# Interface edits in an antibody Fv against glutathione S-transferase

Target, glutathione S-transferase from Pseudomonadota: MLKIWGRANSSNVKKALWAAEELSIPYENIPAGGAHGIVDSPEYRAINPNSRVPAIEDDGFALWESNTIVRYLAAKYGKSTLHIEDATKRASAEKWMDWTTSSIAGPFRDVFWNTVRLAPDQQDHAAKAKGLEACGEMFAIADAALAAEPYLSGSDFGVGDIPLGCFAYAWFEMPIKRPDHPHLLAWYERLKARPAYQKAVMTPLT

Starting Fv, with heavy (HC) and light (LC) chains each numbered sequentially: VH: QVQLQESGPGLVKPSQTLSLTCTVSAYPITGSYYWNWIRQHPGKGLEWIGYISSAGTIRYNPSLKSRVTISRDTSKNQFSLKLSSVTAADTAVYYCARETFVESDESWGQGTTLTVSS VL: DIQMTQSPSSLSASVGDRVTITCRASQNVYDDVAWYQQKPGKVPKPLIYSDNKLYSGVPSRFSGSGSGTDFTLTISSLQPEDVATYFCHQLWVMPFTFGAGTKLELK

A model of the two together, with the target as the first chain:
């Protein structure tokens, strides 16, 4: 039985939940982190020493790092769906996963926390503004790629689409001014049609 | 061209719950945009109440959060406002509106007057 | 909450006059300001978005300017049909707040 630890409103946890749903893997989601706590306990730190979510356990195999979890699930369970066998095509898709972590996650947190998550009197609106500018520039890179291909993974949906897709939901659902990114929007609309995306990613922003 | 129309009782007694419905035509409320409730008090001006987004995300004005509920019925292409424990201070014209926050495409309903009176 | 302070609260002007209405935000709202026109007995109508961009069908005599905390709506040459109350509105952070309005009348 696959176990996935993490609060369902975390973009990184959504990567694992969405991958599991796309692959039709039976799993148990165990709330953790934020208000749910437990991530600082000795028991949780034996699974993930960073005290962060997500983490998984798959028949006794423990793993952390959300992008690595997505790749693991795809390789083990998704030969015909998410996983990309050709090394060149796989690398071209997987760069978007790493890029999302290195280039989107930080600025996005500044926007999301200062729009949705923090109480109004705790919000840093200058950080929100800088985050919006940075996200707009980074999303423009993805938009340009999606002018040429319907997915970040290429002609078909794959692992390369999972990380950014989790951020894209919140990006398009937050009450913010967004630059015009028509190919990114079209890609987001394609993701919204997926039952797994609807179930795992398209949840209330909290 | 999208059109929004408010409907509701017009008169509500103090301490009761008002219930308003906005019927949207020519555009699906699940398509895009933000579906807002806004009210205009006599002499006090305009107050944003809250919205429900195309994906069902709900946000409220903190001043009303404890008394307000916004919901939708996608099969009827409608979204609704309930405001509990009303007082005379809730007497206003209530509008529904479609907003984008980023584009020039915004539409308002014609408004419905709600009076809170014994 | 961000307070939007409009001035003046009312004014009278003659046809052909240049009219300015100001709006000050209690904190930086960047360019996320809109202006609305409400004629007597009518619903508010969007006029300007993103500080200085006109909605489709809005006459070119209307313009918006400013940034940060200080914003101005200008009517370059007042027309009789411009008699209305004008509101500013910030869309930067929730709750999205409105100015109290400026009532414009013909002299």
């Amino acid at each position: 039985m696959l176990k996935i630890w993490g609060r369902a409103n975390s973009s990184n946890v959504k990567k694992a939940l969405w991958a599991a749903e796309e692959l039709s893997i039976p799993y148990e989601n165990i709330p953790a982190g934020g208000a749910h706590g437990i991530v600082d306990s000795p028991e949780y730190r034996a699974i993930n020493p960073n005290s962060r979510v997500p983490a998984i356990e798959d028949d006794g195999f423990a793993l952390w790092e959300s992008n690595t979890i997505v790749r693991y699930l795809a390789a083990k369970y998704g030969k015909s769906t998410l996983h990309i066998e050709d090394a060149t095509k796989r690398a071209s898709a997987e760069k978007w996963m790493d890029w999302t972590t290195s280039s989107i996650a930080g600025p996005f947190r500044d926007v999301f926390w200062n729009t949705v998550r923090l109480a109004p009197d705790q919000q840093d609106h200058a950080a929100k503004a800088k985050g919006l500018e940075a996200c707009g520039e980074m999303f423009a890179i993805a938009d340009a790629a999606l002018a040429a291909e319907p997915y970040l993974s290429g002609s078909d949906f794959g692992v390369g689409d999972i990380p950014l897709g989790c951020f894209a939901y919140a990006w398009f659902e937050m009450p913010i001014k967004r630059p015009d990114h028509p190919h990114l929007l079209a890609w987001y609309e394609r993701l919204k049609a997926r039952p797994a995306y609807q179930k795992a990613v398209m949840t209330p922003l909290t | 061209q999208v059109q929004l129309q408010e409907s509701g009782p017009g008169l509500v007694k103090p301490s009761q719950t008002l219930s308003l419905t906005c019927t949207v035509s020519a555009y699906p409320i699940t398509g895009s945009y933000y579906w807002n409730w806004i009210r205009q008090h006599p002499g006090k001006g305009l107050e944003w109440i809250g919205y429900i987004s195309s994906a069902g995300t709900i946000r409220y004005n903190p001043s009303l959060k404890s008394r307000v509920t916004i919901s939708r019925d996608t099969s009827k292409n409608q979204f609704s406002l309930k405001l509990s424990s009303v007082t005379a201070a809730d007497t206003a014209v209530y509008y529904c509106a479609r907003e984008t926050f980023v584009e020039s495409d915004e539409s308002w309903g014609q408004g419905t007057t709600l009076t809170v009176s014994s | 909450d961000i307070q939007m302070t409009q001035s003046p609260s009312s004014l009278s002007a003659s046809v052909g006059d240049r009219v300015t209405i100001t709006c000050r935000a209690s904190q930086n709202v960047y360019d996320d300001v809109a202006w609305y026109q409400q004629k007597p007995g009518k619903v508010p109508k969007p006029l300007i978005y993103s500080d200085n961009k006109l909605y489709s069908g809005v006459p070119s005599r209307f313009s918006g300017s400013g940034s940060g905390t200080d914003f101005t709506l200008t009517i370059s040459s007042l027309q009789p049909e411009d008699v209305a109350t004008y509101f500013c509105h910030q869309l930067w952070v929730m709750p999205f707040t409105f100015g109290a309005g400026t009532k414009l009348e013909l002299k």

All structures and outcomes described here are computed predictions, plausible but untested by experiment.

## Around target Lys177 and Glu173

In step 1, LC p.Leu91Asp leaves predicted affinity about the same. Leu91, in CDR-L3, has no lasting contact with the target, whereas the aspartate forms a salt bridge with target Lys177. LC Asp31 loses its bridge to that lysine, so one charge pair appears simply to replace another. The starting design remains the current lead.

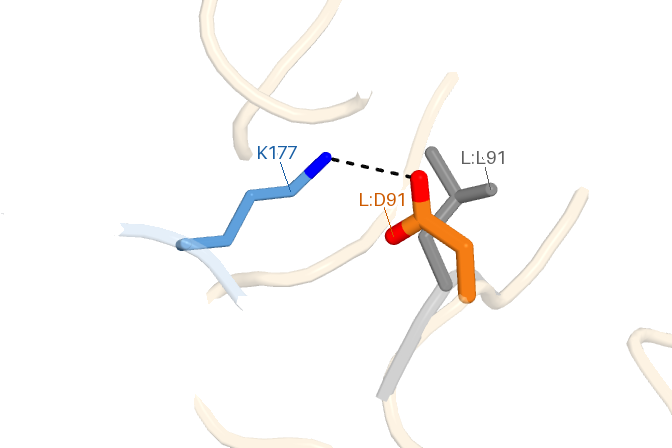
LC p.Leu91Asp beside target Lys177, with the old side chain in gray, the new one in orange and the target residue in blue. The close-ups each come from a single predicted structure, whose polar contacts are dashed; the text counts only contacts that most of the models share.

Step 2 combines HC p.Ser53Val/LC p.Asp32Glu and ranks far worse. In the current lead, HC Ser53 in CDR-H2 hydrogen-bonds to target Glu173, and LC Asp32 in CDR-L1 pairs with target Lys177. The edited Fv cannot be placed reliably, so its contacts are unknown. Valine lacks the hydroxyl and glutamate moves the charge outward; either could be responsible.

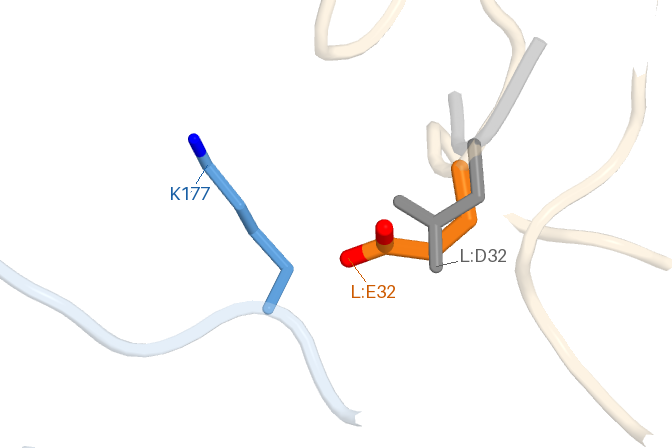
LC p.Asp32Glu with target Lys177.

With HC p.Ser53Thr/LC p.Ser50Thr in step 3, predicted affinity is lower. HC Thr53 retains a hydroxyl but only grazes target Glu173, while LC position 50, in CDR-L2, goes from brushing target Lys177 to packing against it. Elsewhere, HC Ser32 gains a hydrogen bond to target Lys192, and HC Tyr34 loses its bond to the backbone of target Phe172. A branched residue may fit poorly beside Glu173, although the two edits cannot be separated.

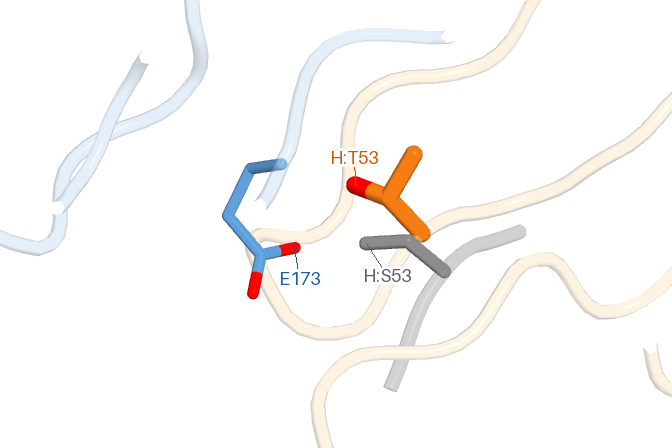
HC p.Ser53Thr with target Glu173.

Step 4 introduces HC p.Phe101Tyr/LC p.Ser50Ala, and predicted affinity falls sharply. Beforehand, HC Phe101 in CDR-H3 rests on target Pro175, and LC Ser50 lies just within reach of target Lys177. The pair adds a hydroxyl at a nonpolar contact and removes one near a charge, but no dependable complex emerges to show which matters.

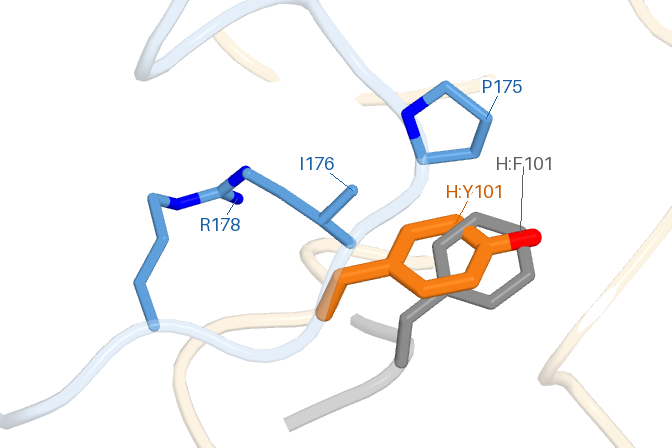
HC p.Phe101Tyr with target Pro175, Ile176 and Arg178.

LC p.Asp31Trp, in step 5, ranks far worse. This CDR-L1 position exchanges a salt bridge with target Lys177 for packing against the same lysine. LC Tyr30 gains contact with target His125 and a hydrogen bond to the Ala126 backbone, and LC Trp92 gains a hydrogen bond to His125. These additions apparently do not offset replacing a complementary charge with a bulky ring. The starting design is still the current lead.

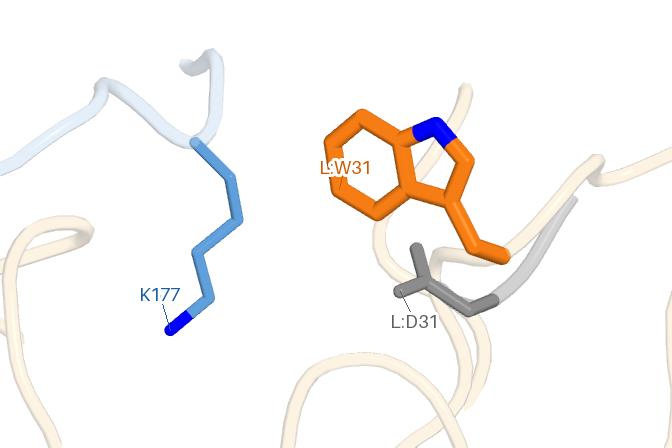
LC p.Asp31Trp with target Lys177.

## CDR-H3 and CDR-H2

Step 6 makes HC p.Glu99Met, and predicted affinity rises. Neither side chain at this CDR-H3 position engages the target consistently, so the contacts do not explain the gain. Removing a charge could affect the loop internally, but that is conjecture. The edit enters the current lead.

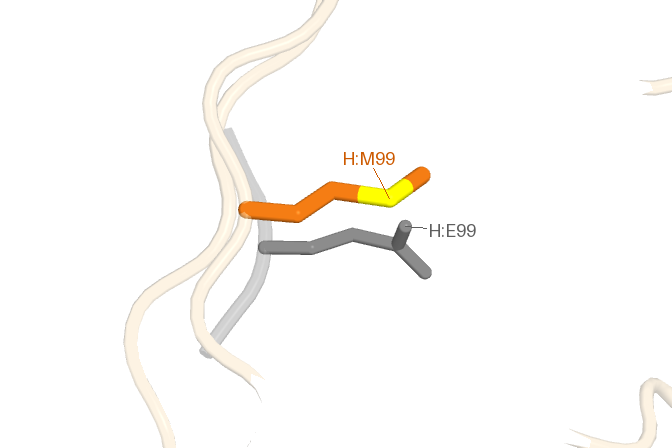
HC p.Glu99Met, with no target residue near enough to be drawn.

For HC p.Phe101Ile in step 7, the ranking is essentially unchanged. Isoleucine lies against target Pro175 as phenylalanine does, suggesting that this contact can be made by a nonpolar side chain without an aromatic ring. The current lead keeps Phe101.

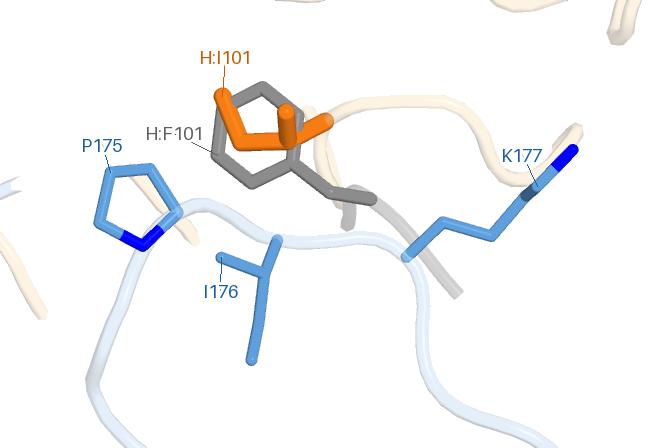
HC p.Phe101Ile with target Pro175, Ile176 and Lys177.

Step 8, HC p.Ala55Gly, ranks better and becomes the current lead. The CDR-H2 alanine packs against target Tyr169, whereas glycine hydrogen-bonds through its backbone to target Glu173. HC Thr57 gives up its own bond to Glu173, and the backbone of HC Gly31 gains one to target Lys192. Glycine's small size and conformational freedom may let the main chain turn toward the carboxylate.

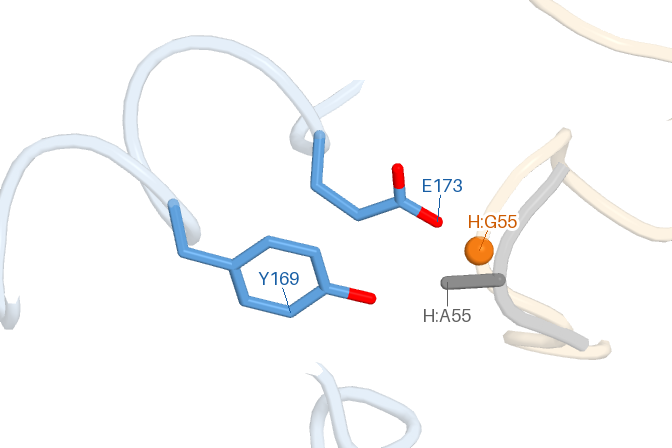
HC p.Ala55Gly with target Tyr169 and Glu173.

After HC p.Thr57Arg in step 9, predicted affinity is much lower, and the edit is dropped. Thr57, in CDR-H2, sits against target Leu205 and hydrogen-bonds to its backbone. The arginine variant yields no trustworthy binding geometry. A long, charged side chain may be unable to reproduce this close fit.

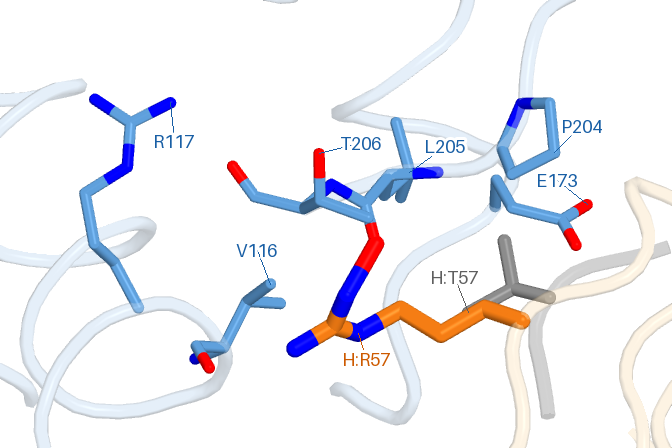
HC p.Thr57Arg with nearby target residues, including Glu173, Pro204, Leu205 and Thr206.

## The target loop around Pro175 and the interface rim

Step 10 applies LC p.Leu91Asp to the current lead, with no appreciable change in predicted affinity. Where leucine makes no persistent contact, aspartate again bridges to target Lys177 at the expense of LC Asp31. HC Phe101 also loses its packing against target Ile176. The lysine seems to gain nothing from another acidic neighbour, and Leu91 stays.

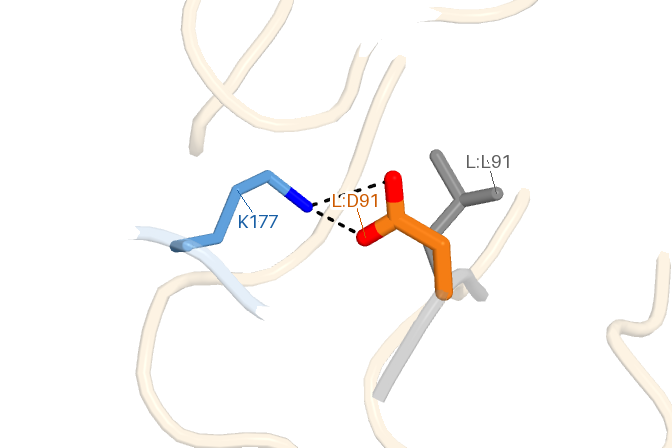
LC p.Leu91Asp with target Lys177.

In step 11, HC p.Ser32Val ranks about level with the current lead and is not retained. The CDR-H1 serine has no stable target partner, and valine only skims target Phe172, Glu189 and Lys192. HC Tyr34 gains a hydrogen bond to target Arg178 while HC Gly31 loses its backbone bond to Lys192, changes that may cancel.

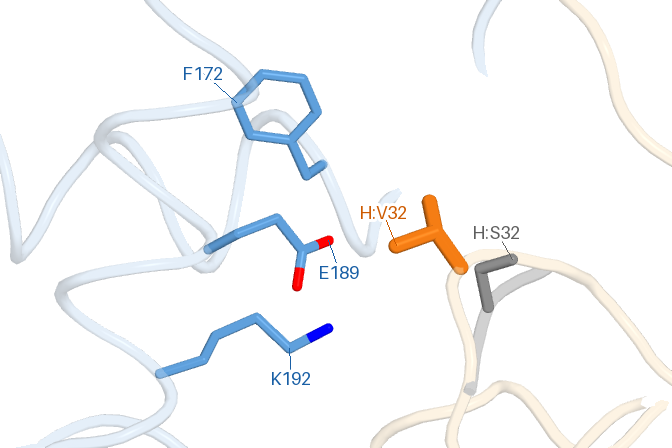
HC p.Ser32Val with target Phe172, Glu189 and Lys192.

HC p.Ser53His follows in step 12, and predicted affinity falls. Histidine preserves the hydrogen bond to target Glu173 and adds packing against it. However, HC Tyr34 no longer packs against Glu173, and the backbone bond from HC Gly31 to target Lys192 disappears. The ring probably disturbs its neighbours, consistent with the valine and threonine variants in suggesting little spare room here. Ser53 is kept.

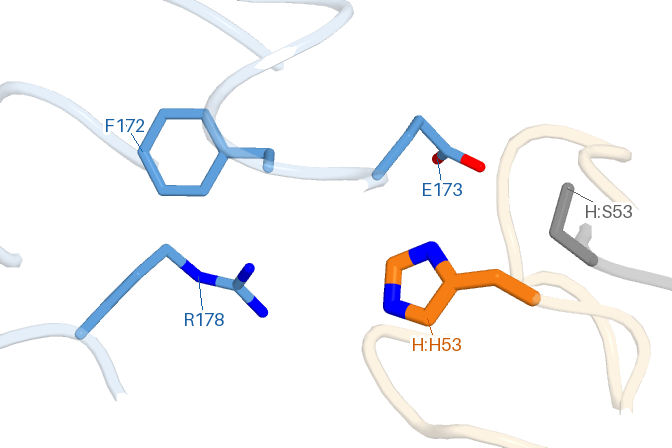
HC p.Ser53His with target Phe172, Glu173 and Arg178.

Step 13 pairs HC p.Gly31Lys/HC p.Tyr34His, and predicted affinity is higher, so both CDR-H1 edits join the current lead. Lys31 keeps glycine's backbone hydrogen bond to target Lys192. Tyr34 bonds to the backbone of target Glu173 and Met174 and packs against both and Pro175; His34 retains only the Glu173 backbone bond and the Pro175 packing. This leaner set of contacts does not account for the gain, and neither edit can be credited alone.

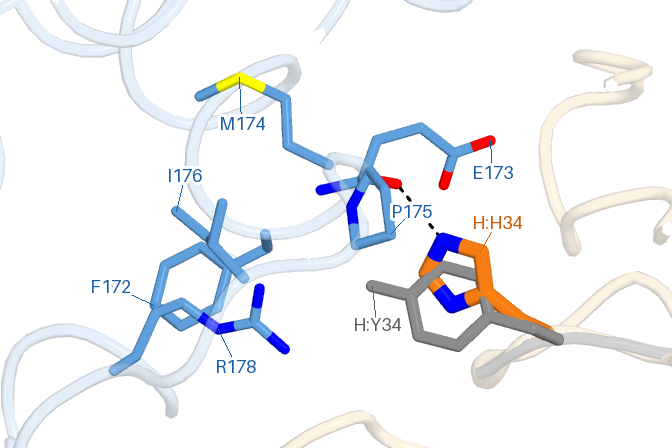
HC p.Tyr34His with target Phe172 through Ile176 and Arg178.

When HC p.Ser32Val is applied to this background in step 14, predicted affinity holds about steady. Unlike serine, which has no regular contact, valine packs against target Leu185. The HC Thr30 backbone gains a hydrogen bond to target Lys192 and HC Lys31 meets target Glu189, but HC Thr57 loses its packing against target Leu205. Gains at one edge may be offset at another, and Ser32 remains.

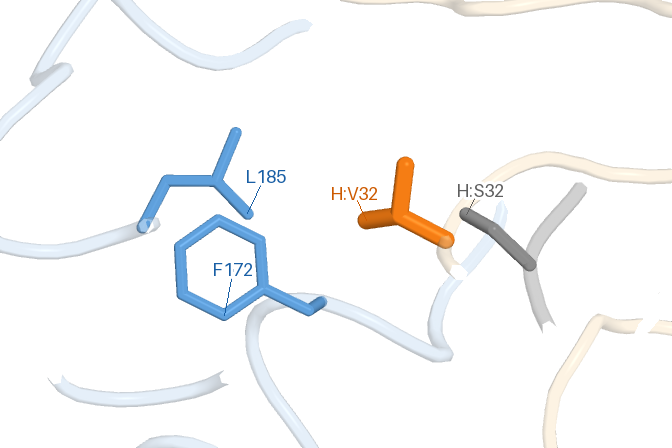
HC p.Ser32Val with target Phe172 and Leu185.

Step 15, LC p.Asp51Ala, ranks about the same and is not carried forward. Neither residue at this CDR-L2 position maintains contact with the target, which may be why this charge, unlike that of LC Asp31, appears dispensable.

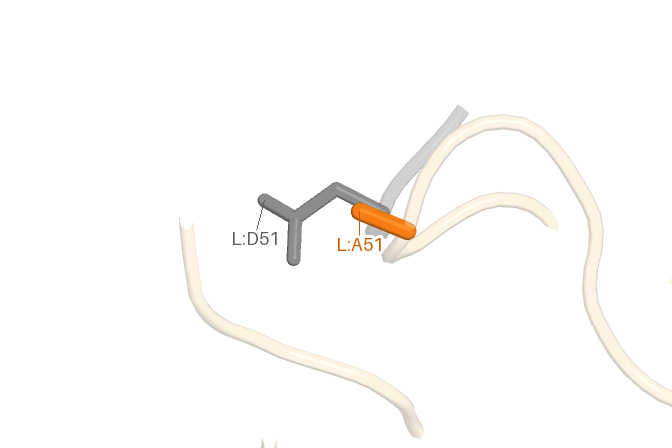
LC p.Asp51Ala, with no target residue close enough to appear.

With HC p.Glu103Pro in step 16, predicted affinity is effectively unaltered. Neither glutamate nor proline at this CDR-H3 site has a lasting target contact. Adjacent HC Val102 loses its packing against target Arg178, apparently at little cost. The current lead keeps Glu103.

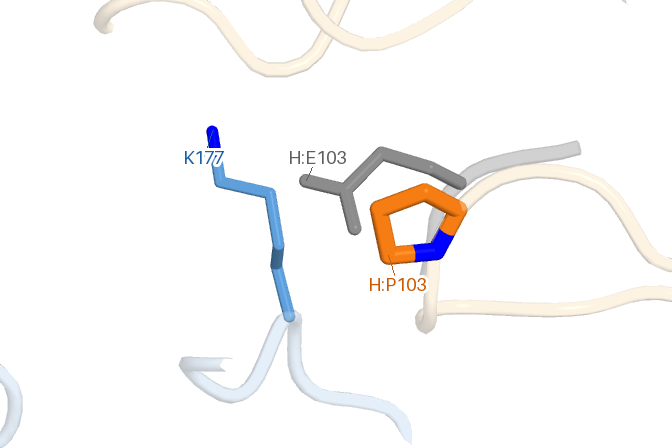
HC p.Glu103Pro with target Lys177.

## The interface as a whole

The best design overall comes from step 13 and carries HC p.Gly31Lys/HC p.Tyr34His/HC p.Ala55Gly/HC p.Glu99Met, with the LC unchanged. It ranks far better than the starting Fv, and its interface is predicted with confidence.

Final Fv: VH: QVQLQESGPGLVKPSQTLSLTCTVSAYPITKSYHWNWIRQHPGKGLEWIGYISSGGTIRYNPSLKSRVTISRDTSKNQFSLKLSSVTAADTAVYYCARMTFVESDESWGQGTTLTVSS VL: DIQMTQSPSSLSASVGDRVTITCRASQNVYDDVAWYQQKPGKVPKPLIYSDNKLYSGVPSRFSGSGSGTDFTLTISSLQPEDVATYFCHQLWVMPFTFGAGTKLELK

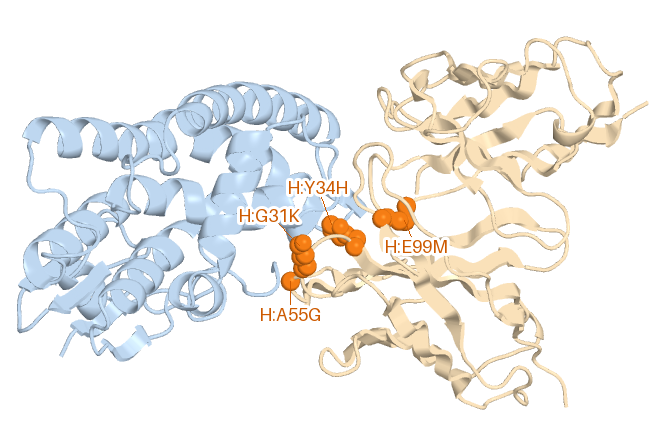
The whole final complex, with the target in pale blue, the binder in pale orange and side chains that differ from the start as orange spheres.

The predictions favor small hydrogen-bonding residues around target Glu173: the hydroxyls of HC Ser53 and Ser54 and the backbone of HC Gly55. HC His34 bonds to the backbone of that glutamate, HC Thr57 and Arg59 to the backbone of target Leu205, and the main chain of HC Lys31 to target Lys192. His34 and Lys31 are supported only as a pair. Methionine is favored over glutamate at HC position 99, for reasons the contacts do not reveal.

Target Pro175 is modelled among aromatic and nonpolar side chains, including HC Tyr51 and Phe101 and LC Met94 and Phe96, with isoleucine serving about equally at HC position 101. Target Lys177 appears to prefer acidic partners, supplied by LC Asp31 and Asp32. LC Tyr30, Trp92 and Val93 cover the target helix from His125 to Leu132, although no step tests alternatives there.

The predictions argue against enlarging HC Ser53, placing arginine at HC position 57 or exchanging LC Asp31 for tryptophan. They also show no benefit from a further acid beside target Lys177, or from rim contacts that come at the cost of existing ones.